The target is a bacterial HPr domain-containing protein, and the sequence used here may be just one domain of it.

Target sequence: MVKEIMLHSAEDLRQFMYLAMQSVEDIGVHTVEGKIADAKSILGLMALDYNKPVRVVTEDPHFLKQIDRWAE

The binder is a nanobody (VHH) of 124 residues, starting from this sequence: QVQLVESGGGMVQPGGSLRLSCAASGFTVGDYLMAWVRRAPGKGPEWVSTIDEGTDKTYYADSVKGRFTISRDNAKNTLYLQMNSLKPEDTALYYCARFDIIDSEGGGSFRIYWGQGTQVTVSS

The predicted pose of the binder on its target:
Amino acid sequence: MVKEIMLHSAEDLRQFMYLAMQSVEDIGVHTVEGKIADAKSILGLMALDYNKPVRVVTEDPHFLKQIDRWAE
Amino acid sequence: QVQLVESGGGMVQPGGSLRLSCAASGFTVGDYLMAWVRRAPGKGPEWVSTIDEGTDKTYYADSVKGRFTISRDNAKNTLYLQMNSLKPEDTALYYCARFDIIDSEGGGSFRIYWGQGTQVTVSS
């Protein structure tokens, strides 16, 4: 399952990170440049560029609903 | 000046316990997102645990969940990692880190401050 989102601020990024850390499923984040990170890893998230939309890839339908507030 | 100094590492048998400490200076640990990160031999860094700024909410990597506990003592300005039921795969250099999540042009970004690390070796 895939959803494209835009995290517009430090607060958005912080909330996204905390939601991902609470999920029991794997949460992948893909950038338009082709980078891929584990959303549960603060190190992985740190390596991505958030000035453009990212693609969230996961099997967690609850998490996908939680991030709808940032959907593009 | 932000400074983080880890201690409490050592050699321990499987099933054993260790408590890591991270003494902070230049800032108050309770005001920032703090984490433990580890680097095993031949591997890249792996996130272990996070404690939220201003609250006691904690998060753990699946590999350590139920075995490790992150905490802080604001009076001593110190972050802790209690490690129980240690396994050989927990062998690593453990770093204390402060993560700033800051506004950047177009979105958020991270800034990180590291300590020097403390070695944990779990071996028979």
């Amino acid at each position: 399952m895939v959803k494209e989102i835009m995290l517009h601020s430090a607060e958005d990024l912080r909330q996204f990170m905390y939601l991902a850390m609470q999920s029991v499923e794997d949460i992948g984040v893909h950038t338009v440049e082709g980078k891929i990170a584990d959303a549960k890893s603060i190190l992985g998230l740190m390596a991505l560029d958030y000035n453009k939309p990212v693609r969230v890839v996961t099997e967690d339908p609850h998490f996908l609903k939680q991030i709808d507030r940032w959907a593009e | 000046q932000v400074q983080l100094v880890e201690s409490g590492g050592g050699m321990v048998q499987p099933g054993g316990s260790l408590r890591l400490s991270c003494a902070a200076s230049g800032f108050t640990v309770g005001d920032y997102l703090m984490a433990w990160v580890r680097r095993a031999p031949g591997k890249g860094p792996e996130w272990v645990s996070t404690i939220d700024e201003g609250t006691d909410k904690t998060y753990y990597a699946d590999s350590v969940k139920g075995r490790f506990t992150i905490s802080r003592d604001n009076a001593k300005n110190t972050l802790y990692l209690q490690m129980n039921s240690l396994k050989p795969e927990d062998t690593a250099l453990y770093y204390c880190a402060r993560f700033d999540i800051i506004d950047s042009e177009g979105g958020g970004s991270f800034r990180i401050y590291w300590g020097q690390g403390t070695q944990v070796t779990v071996s028979s």

The site is largely helical. One stretch of the target presents A10, L13, R14, M17, Y18 and M21, another presents the hydrophobic I42, L43, L45 and M46, and loops border them. Numbering is sequential along each chain, not by an antibody scheme. Every statement about binding, like every structure, comes from computation rather than measurement. Each design is made from the running best and compared with it, beginning with the starting sequence.

In the binder's CDR3, F110 lies against target L13, M17, I42, L45 and M46. Does F110I weaken predicted binding?

Yes, it does, and phenylalanine stays. The design cannot be placed reliably on the target, so its contacts are unknown. Isoleucine is hydrophobic too, but probably cannot span both helical stretches as the ring does.

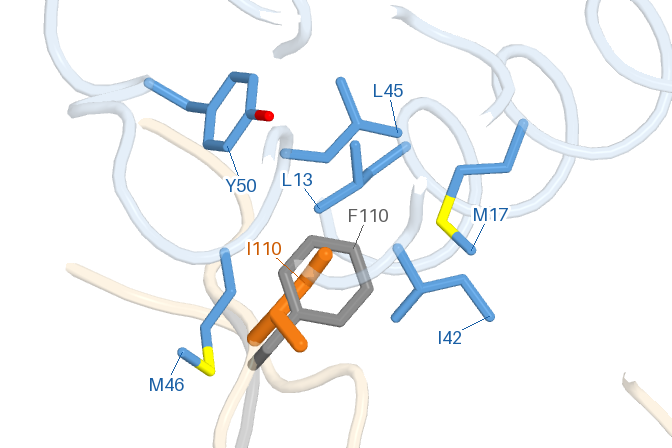
F110I among target L13, M17, I42, L45 and M46, with the old side chain gray, the new one orange and target residues blue. Each close-up shows one of several predicted models, with close polar atoms joined by dashes; only those that persist from model to model count as bonds in the text.

G107, also in CDR3, only brushes the target's loop residues L7, H8, S9, Y50 and N51. Is G107F a neutral change as far as binding goes?

No, it is predicted to be highly detrimental and is dropped. No dependable arrangement emerges. There may be no room for a ring, or the loop may need glycine's backbone freedom.

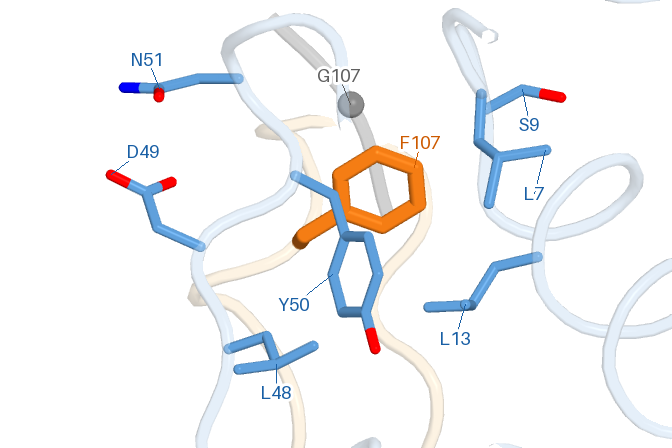
G107F laid onto the earlier design's pose, near target L7, S9, Y50 and N51.

Would you expect F110S, which replaces the binder's ring between target L13, M17, I42, L45 and M46, to destabilise the complex?

Yes, the complex is predicted to be greatly destabilised, and the running best stands. The binder's placement is uncertain, but a small polar serine would presumably leave this hydrophobic patch uncovered.

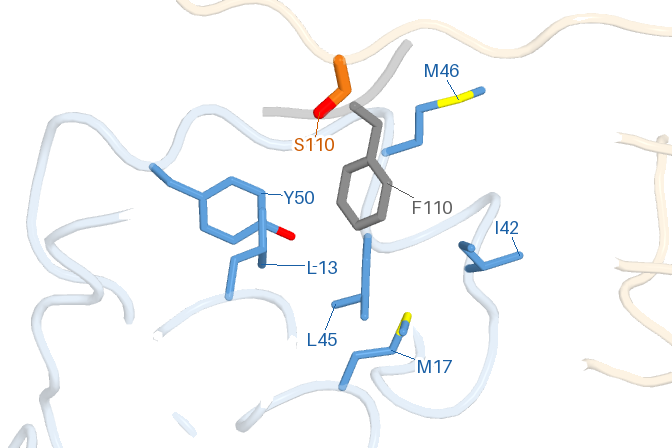
F110S laid onto the earlier design's pose, with target L13, M17, I42, L45 and M46.

Good or bad for binding: F110L, putting leucine where the ring meets that same patch?

Very bad, by prediction, so F110 remains. There is no trustworthy structure to explain why leucine fares worse than isoleucine. Together, the substitutions suggest that hydrophobicity is not enough without the ring's size and flat shape.

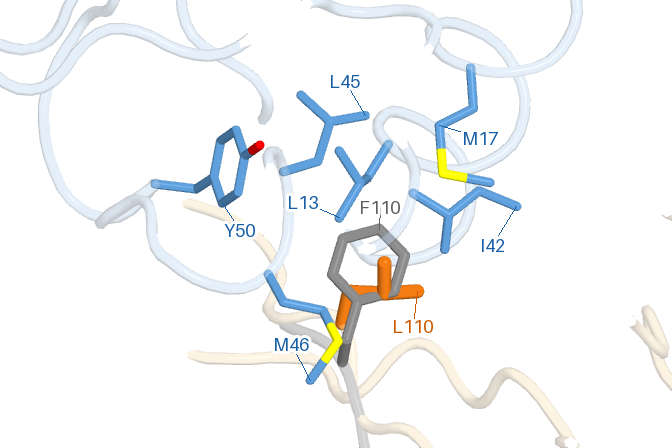
F110L with target L13, M17, I42, L45 and M46.

Y59, in the binder's CDR2, rests against target M21. Does Y59K weaken binding?

Yes, predicted binding falls sharply, and tyrosine is retained. The new contacts cannot be read with confidence. Aromatic rings pair well with methionine, and a flexible, charged lysine is probably a poor substitute.

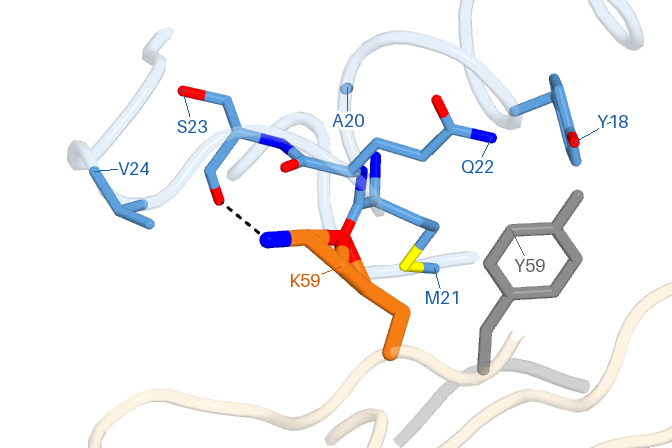
Y59K near target Y18, M21 and Q22.

E53, in CDR2, forms a salt bridge with target R14. Is E53L a neutral change?

No, it is computed to be very detrimental and is set aside. Although no clear binding geometry results, leucine cannot form a salt bridge and likely leaves the arginine without a polar partner.

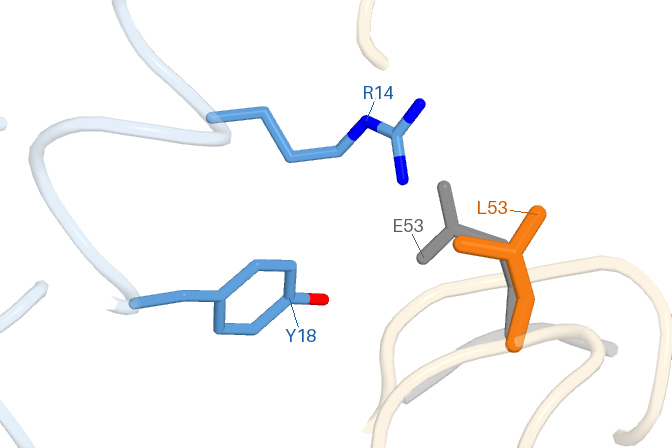
E53L laid onto the earlier design's pose, beside target R14 and Y18.

Would you expect E53K, which reverses the binder's charge opposite target R14, to destabilise the complex?

Yes, the modelled complex is less stable, with no reliable placement, and glutamate stays. Lysine costs less than leucine, however, so charge repulsion cannot be the whole story. Remaining polar may count for something here.

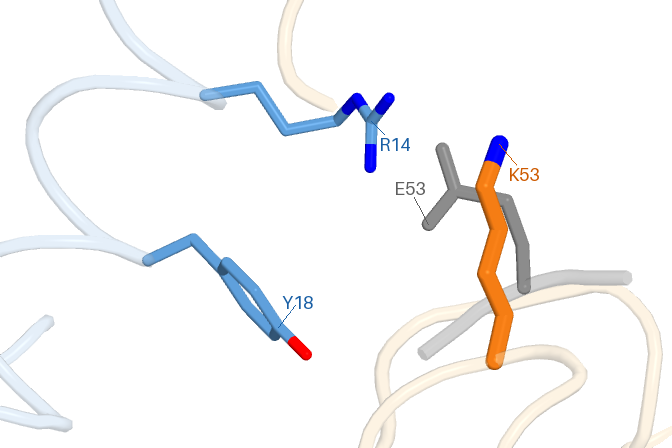
E53K beside target R14 and Y18.

I101, in CDR3, nestles among target A10, L13, R14 and M17. Good or bad for binding: I101K?

Bad, by a wide predicted margin, and it is not kept. The geometry is unresolved, but lysine would plausibly bring a positive charge into a mostly nonpolar spot beside R14.

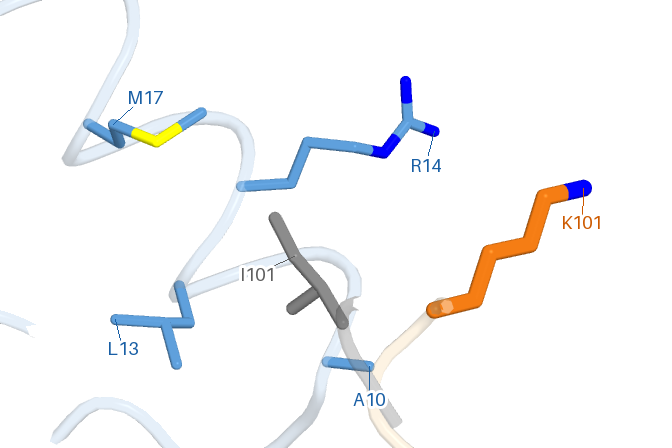
I101K laid onto the earlier design's pose, among target A10, L13, R14 and M17.

Does E53W, which trades the binder's salt bridge to target R14 for a large aromatic side chain, weaken binding?

Yes, severely in the prediction, leaving the running best unchanged. The binder finds no convincing position. As with leucine, a largely nonpolar group seems ill suited to this polar contact.

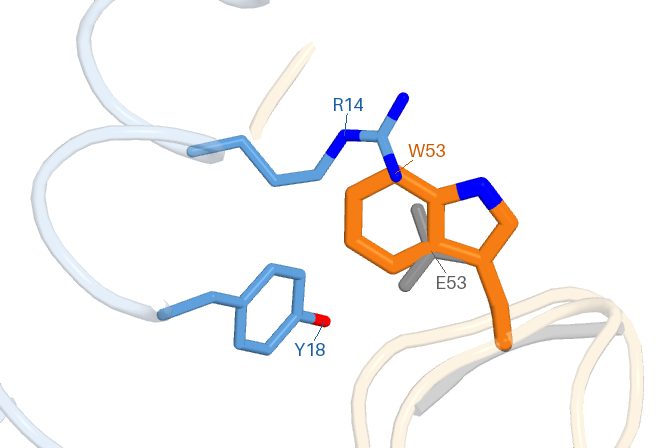
E53W laid onto the earlier design's pose, beside target R14 and Y18.

Is I101Y, at the binder position facing target A10, L13, R14 and M17, neutral for binding?

No, it is predicted to be strongly detrimental, so isoleucine stays. With no dependable structure, one can only infer that tyrosine is too long or too rigid for the space against this helix.

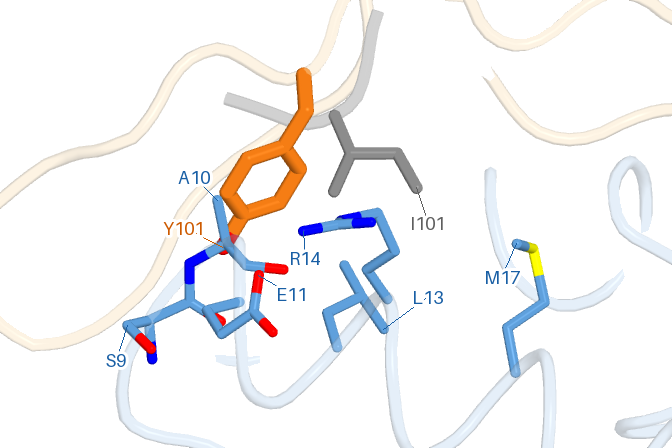
I101Y laid onto the earlier design's pose, with target residues including A10, L13, R14 and M17.

Would you expect I101Q, which sets an amide where isoleucine meets those same residues, to destabilise the complex?

Yes, a large loss of stability is predicted, and the mutation is discarded. Its contacts are uncertain too. Charged, aromatic and neutral polar replacements all fare badly, which points to a need for a compact hydrophobic side chain.

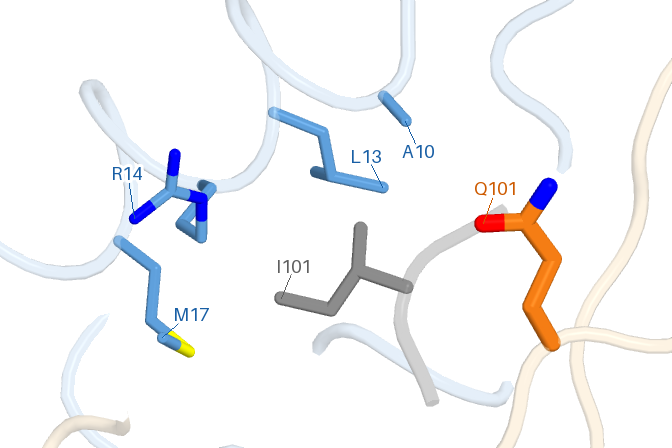
I101Q laid onto the earlier design's pose, among target A10, L13, R14 and M17.

G108, in CDR3, makes only glancing contact with target L7, S9, A10, L13 and Y50. Good or bad for binding: G108P?

Good, according to the prediction, and this design becomes the running best. Proline settles against target L7, S9, L13 and Y50. Elsewhere, binder D103 now presses on target A10, and binder G106 gains a backbone-to-backbone hydrogen bond with target N51. The proline ring probably both adds nonpolar surface and holds the loop in a shape that fits.

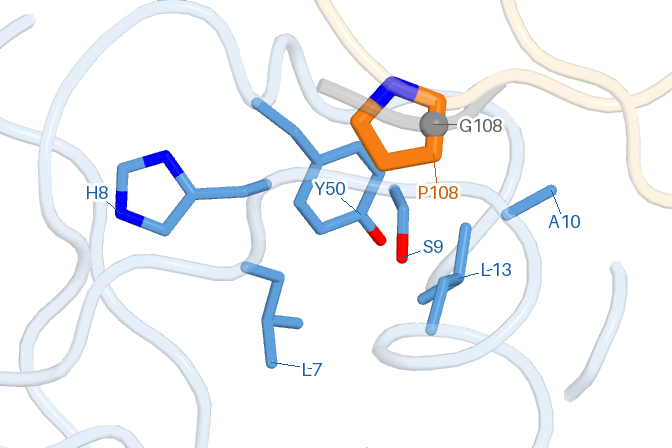
G108P with target L7, H8, S9, A10, L13 and Y50.

D52, in CDR2, lies against target Y18. Does D52S weaken binding?

No, it strengthens predicted binding and joins G108P in the running best. Serine keeps the contact with Y18, and binder Y59 now reaches that ring as well. A small neutral residue may be easier to bury here than a carboxylate, which is costly to strip of water.

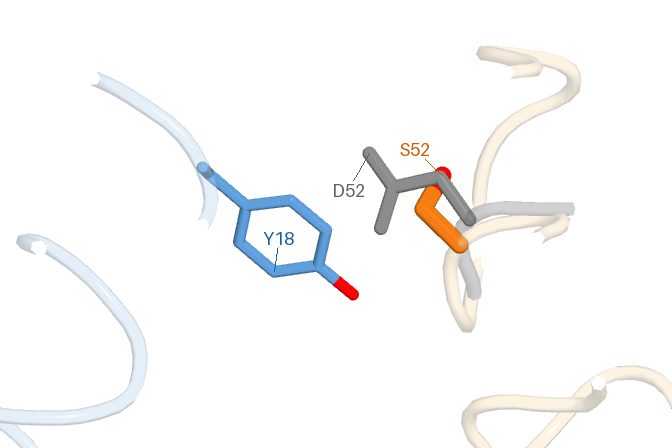
D52S beside target Y18.

I112, in CDR3, leans on target M46. Is I112S a neutral change as far as binding goes?

No, it is predicted to be beneficial and is carried forward with G108P and D52S. Serine hardly reaches M46, but binder F99 now lies against it, and the binder's framework residue W114 meets target L43. Removing bulk may let these aromatic neighbours settle closer, more than repaying the lost contact.

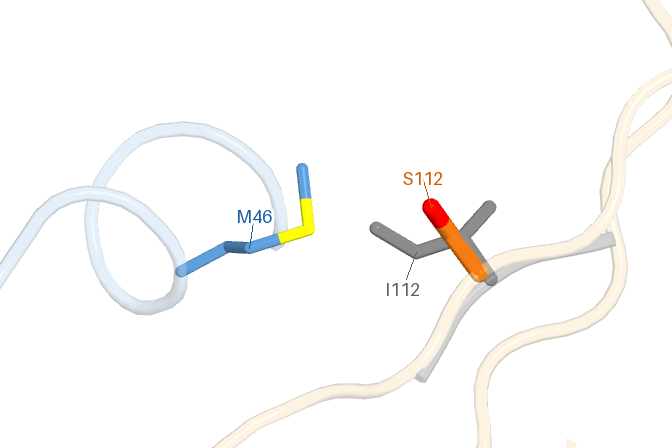
I112S beside target M46.

I102, in CDR3, just grazes target A10. Would you expect I102Y to destabilise the complex?

Yes, the modelled complex is much less stable, and the running best keeps isoleucine. Tyrosine has the same faint contact with A10, so the contacts do not explain the loss.

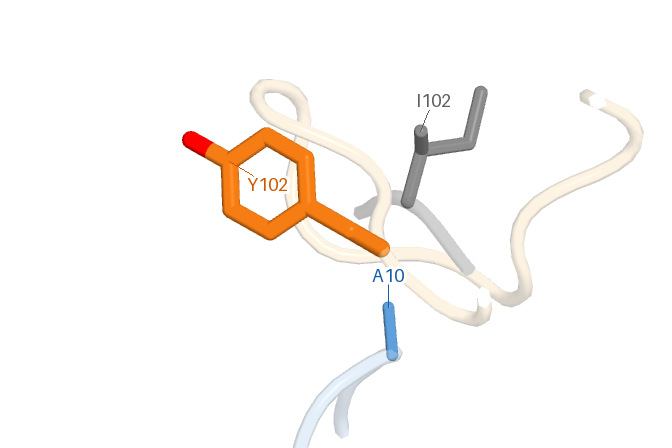
I102Y near target A10.

In the running best, binder G107 has only a light touch on target Y50. Good or bad for binding: G107Y?

Very bad for predicted binding, so glycine stays. Tyrosine finds no lasting partner, and the hydrogen bonds from binder E53 to target Y18 and from binder G106 to target N51 disappear, as does binder P108's contact with target H8. Taken with G107F, this suggests that a bulky residue here distorts the loop and disturbs the wider fit.

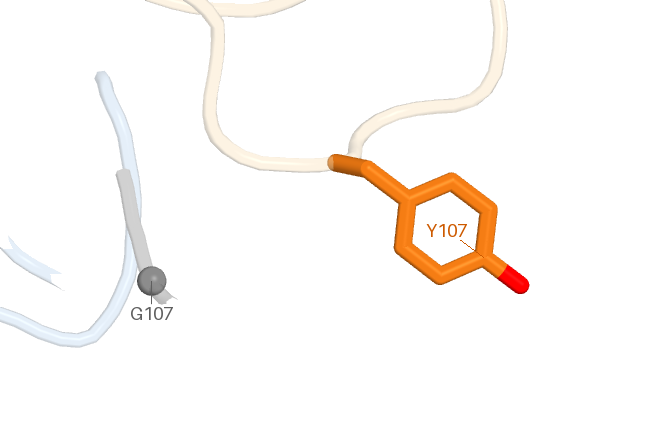
G107Y, with the old binder laid onto the new pose and no target residue close enough to be drawn.

Binder E53 hydrogen-bonds to target Y18 in the running best. Does E53R weaken binding?

Yes, it is predicted to, and it is not adopted. Arginine loses that bond and lies against target R14, bringing like charges together. As with lysine, the penalty is smaller than for leucine or tryptophan, perhaps because a long, flexible polar chain can partly adapt.

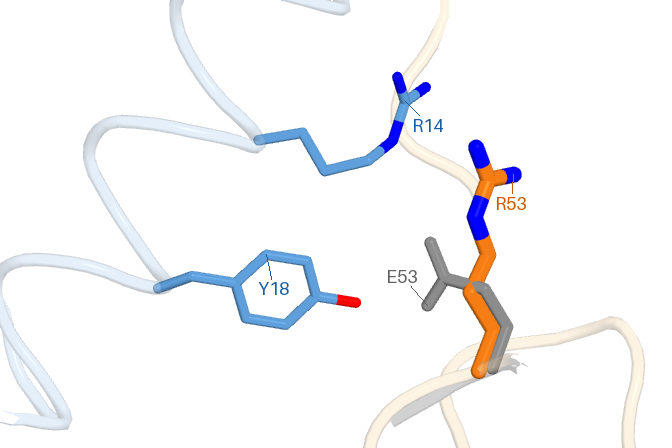
E53R beside target R14 and Y18.

Binder S52 sits against target Y18. Is S52A a neutral change?

Yes, it is computed to be about neutral, and the running best keeps serine. Alanine touches Y18 too, so the hydroxyl appears dispensable. The benefit of D52S more likely comes from shedding aspartate's charge or size.

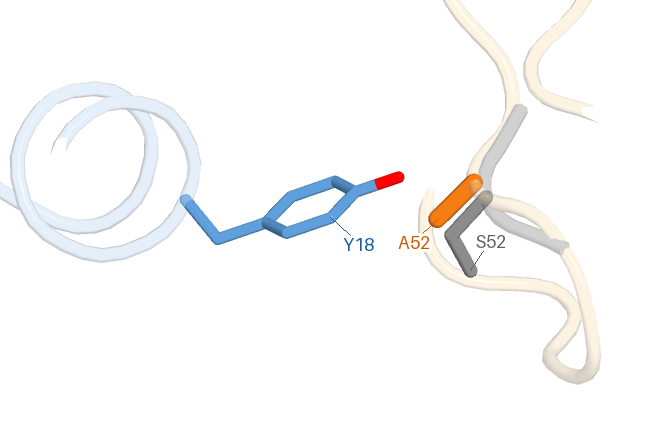
S52A beside target Y18.

S109, in CDR3, scarcely reaches target L13. Would you expect S109Y to destabilise the complex?

No, predicted stability stays about the same, and the mutation is not carried forward. Tyrosine makes no consistent contact with the target, and binder I101 loses its contact with target M17 at no evident cost. The side chain at 109 probably points away from the interface.

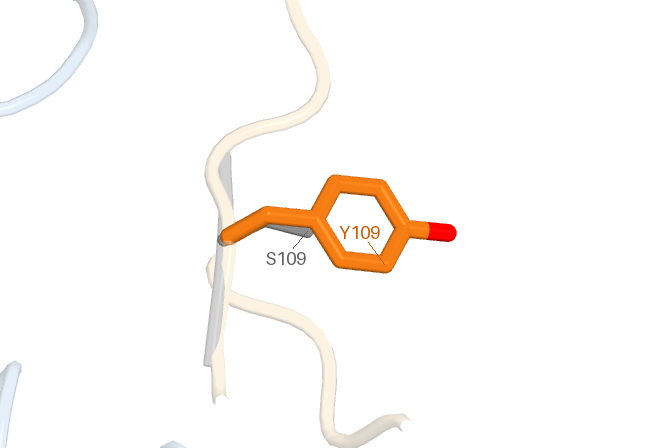
S109Y, with no target residue close enough to be drawn.

The best design overall is G108P + D52S + I112S. It is predicted to bind far better than the starting design, and its interface is modelled with confidence.

Its sequence: QVQLVESGGGMVQPGGSLRLSCAASGFTVGDYLMAWVRRAPGKGPEWVSTISEGTDKTYYADSVKGRFTISRDNAKNTLYLQMNSLKPEDTALYYCARFDIIDSEGGPSFRSYWGQGTQVTVSS

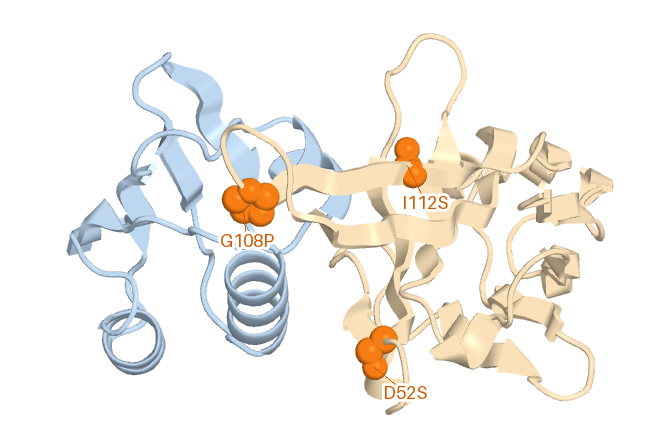
The whole final complex, with the target pale blue, the binder pale orange and the side chains of G108P + D52S + I112S as orange spheres.

What, then, does this target want from a binder?

The predictions favor closely fitted hydrophobic side chains over its helices. In the binder, that means phenylalanine at 110 to span target L13, M17, I42, L45 and M46, isoleucine at 101 against target A10, L13, R14 and M17, and tyrosine at 59 against target Y18 and M21. Binder L33, F99 and framework residues such as V37, W47 and W114 cover the area around target I42 and L43, though no mutation tests them.

Around this core, the predictions favor glutamate at binder position 53, near target R14 and Y18, and a small uncharged serine or alanine at 52. In CDR3 they favor glycine at 107 followed by proline at 108, beside the target's loops, and serine over isoleucine at 112. Position 109 accepts serine or tyrosine.

They argue against aromatic bulk at binder positions 101, 102 and 107, lysine or glutamine at 101, lysine at 59, aspartate at 52, positive or hydrophobic residues at 53, and smaller, nonaromatic side chains at 110.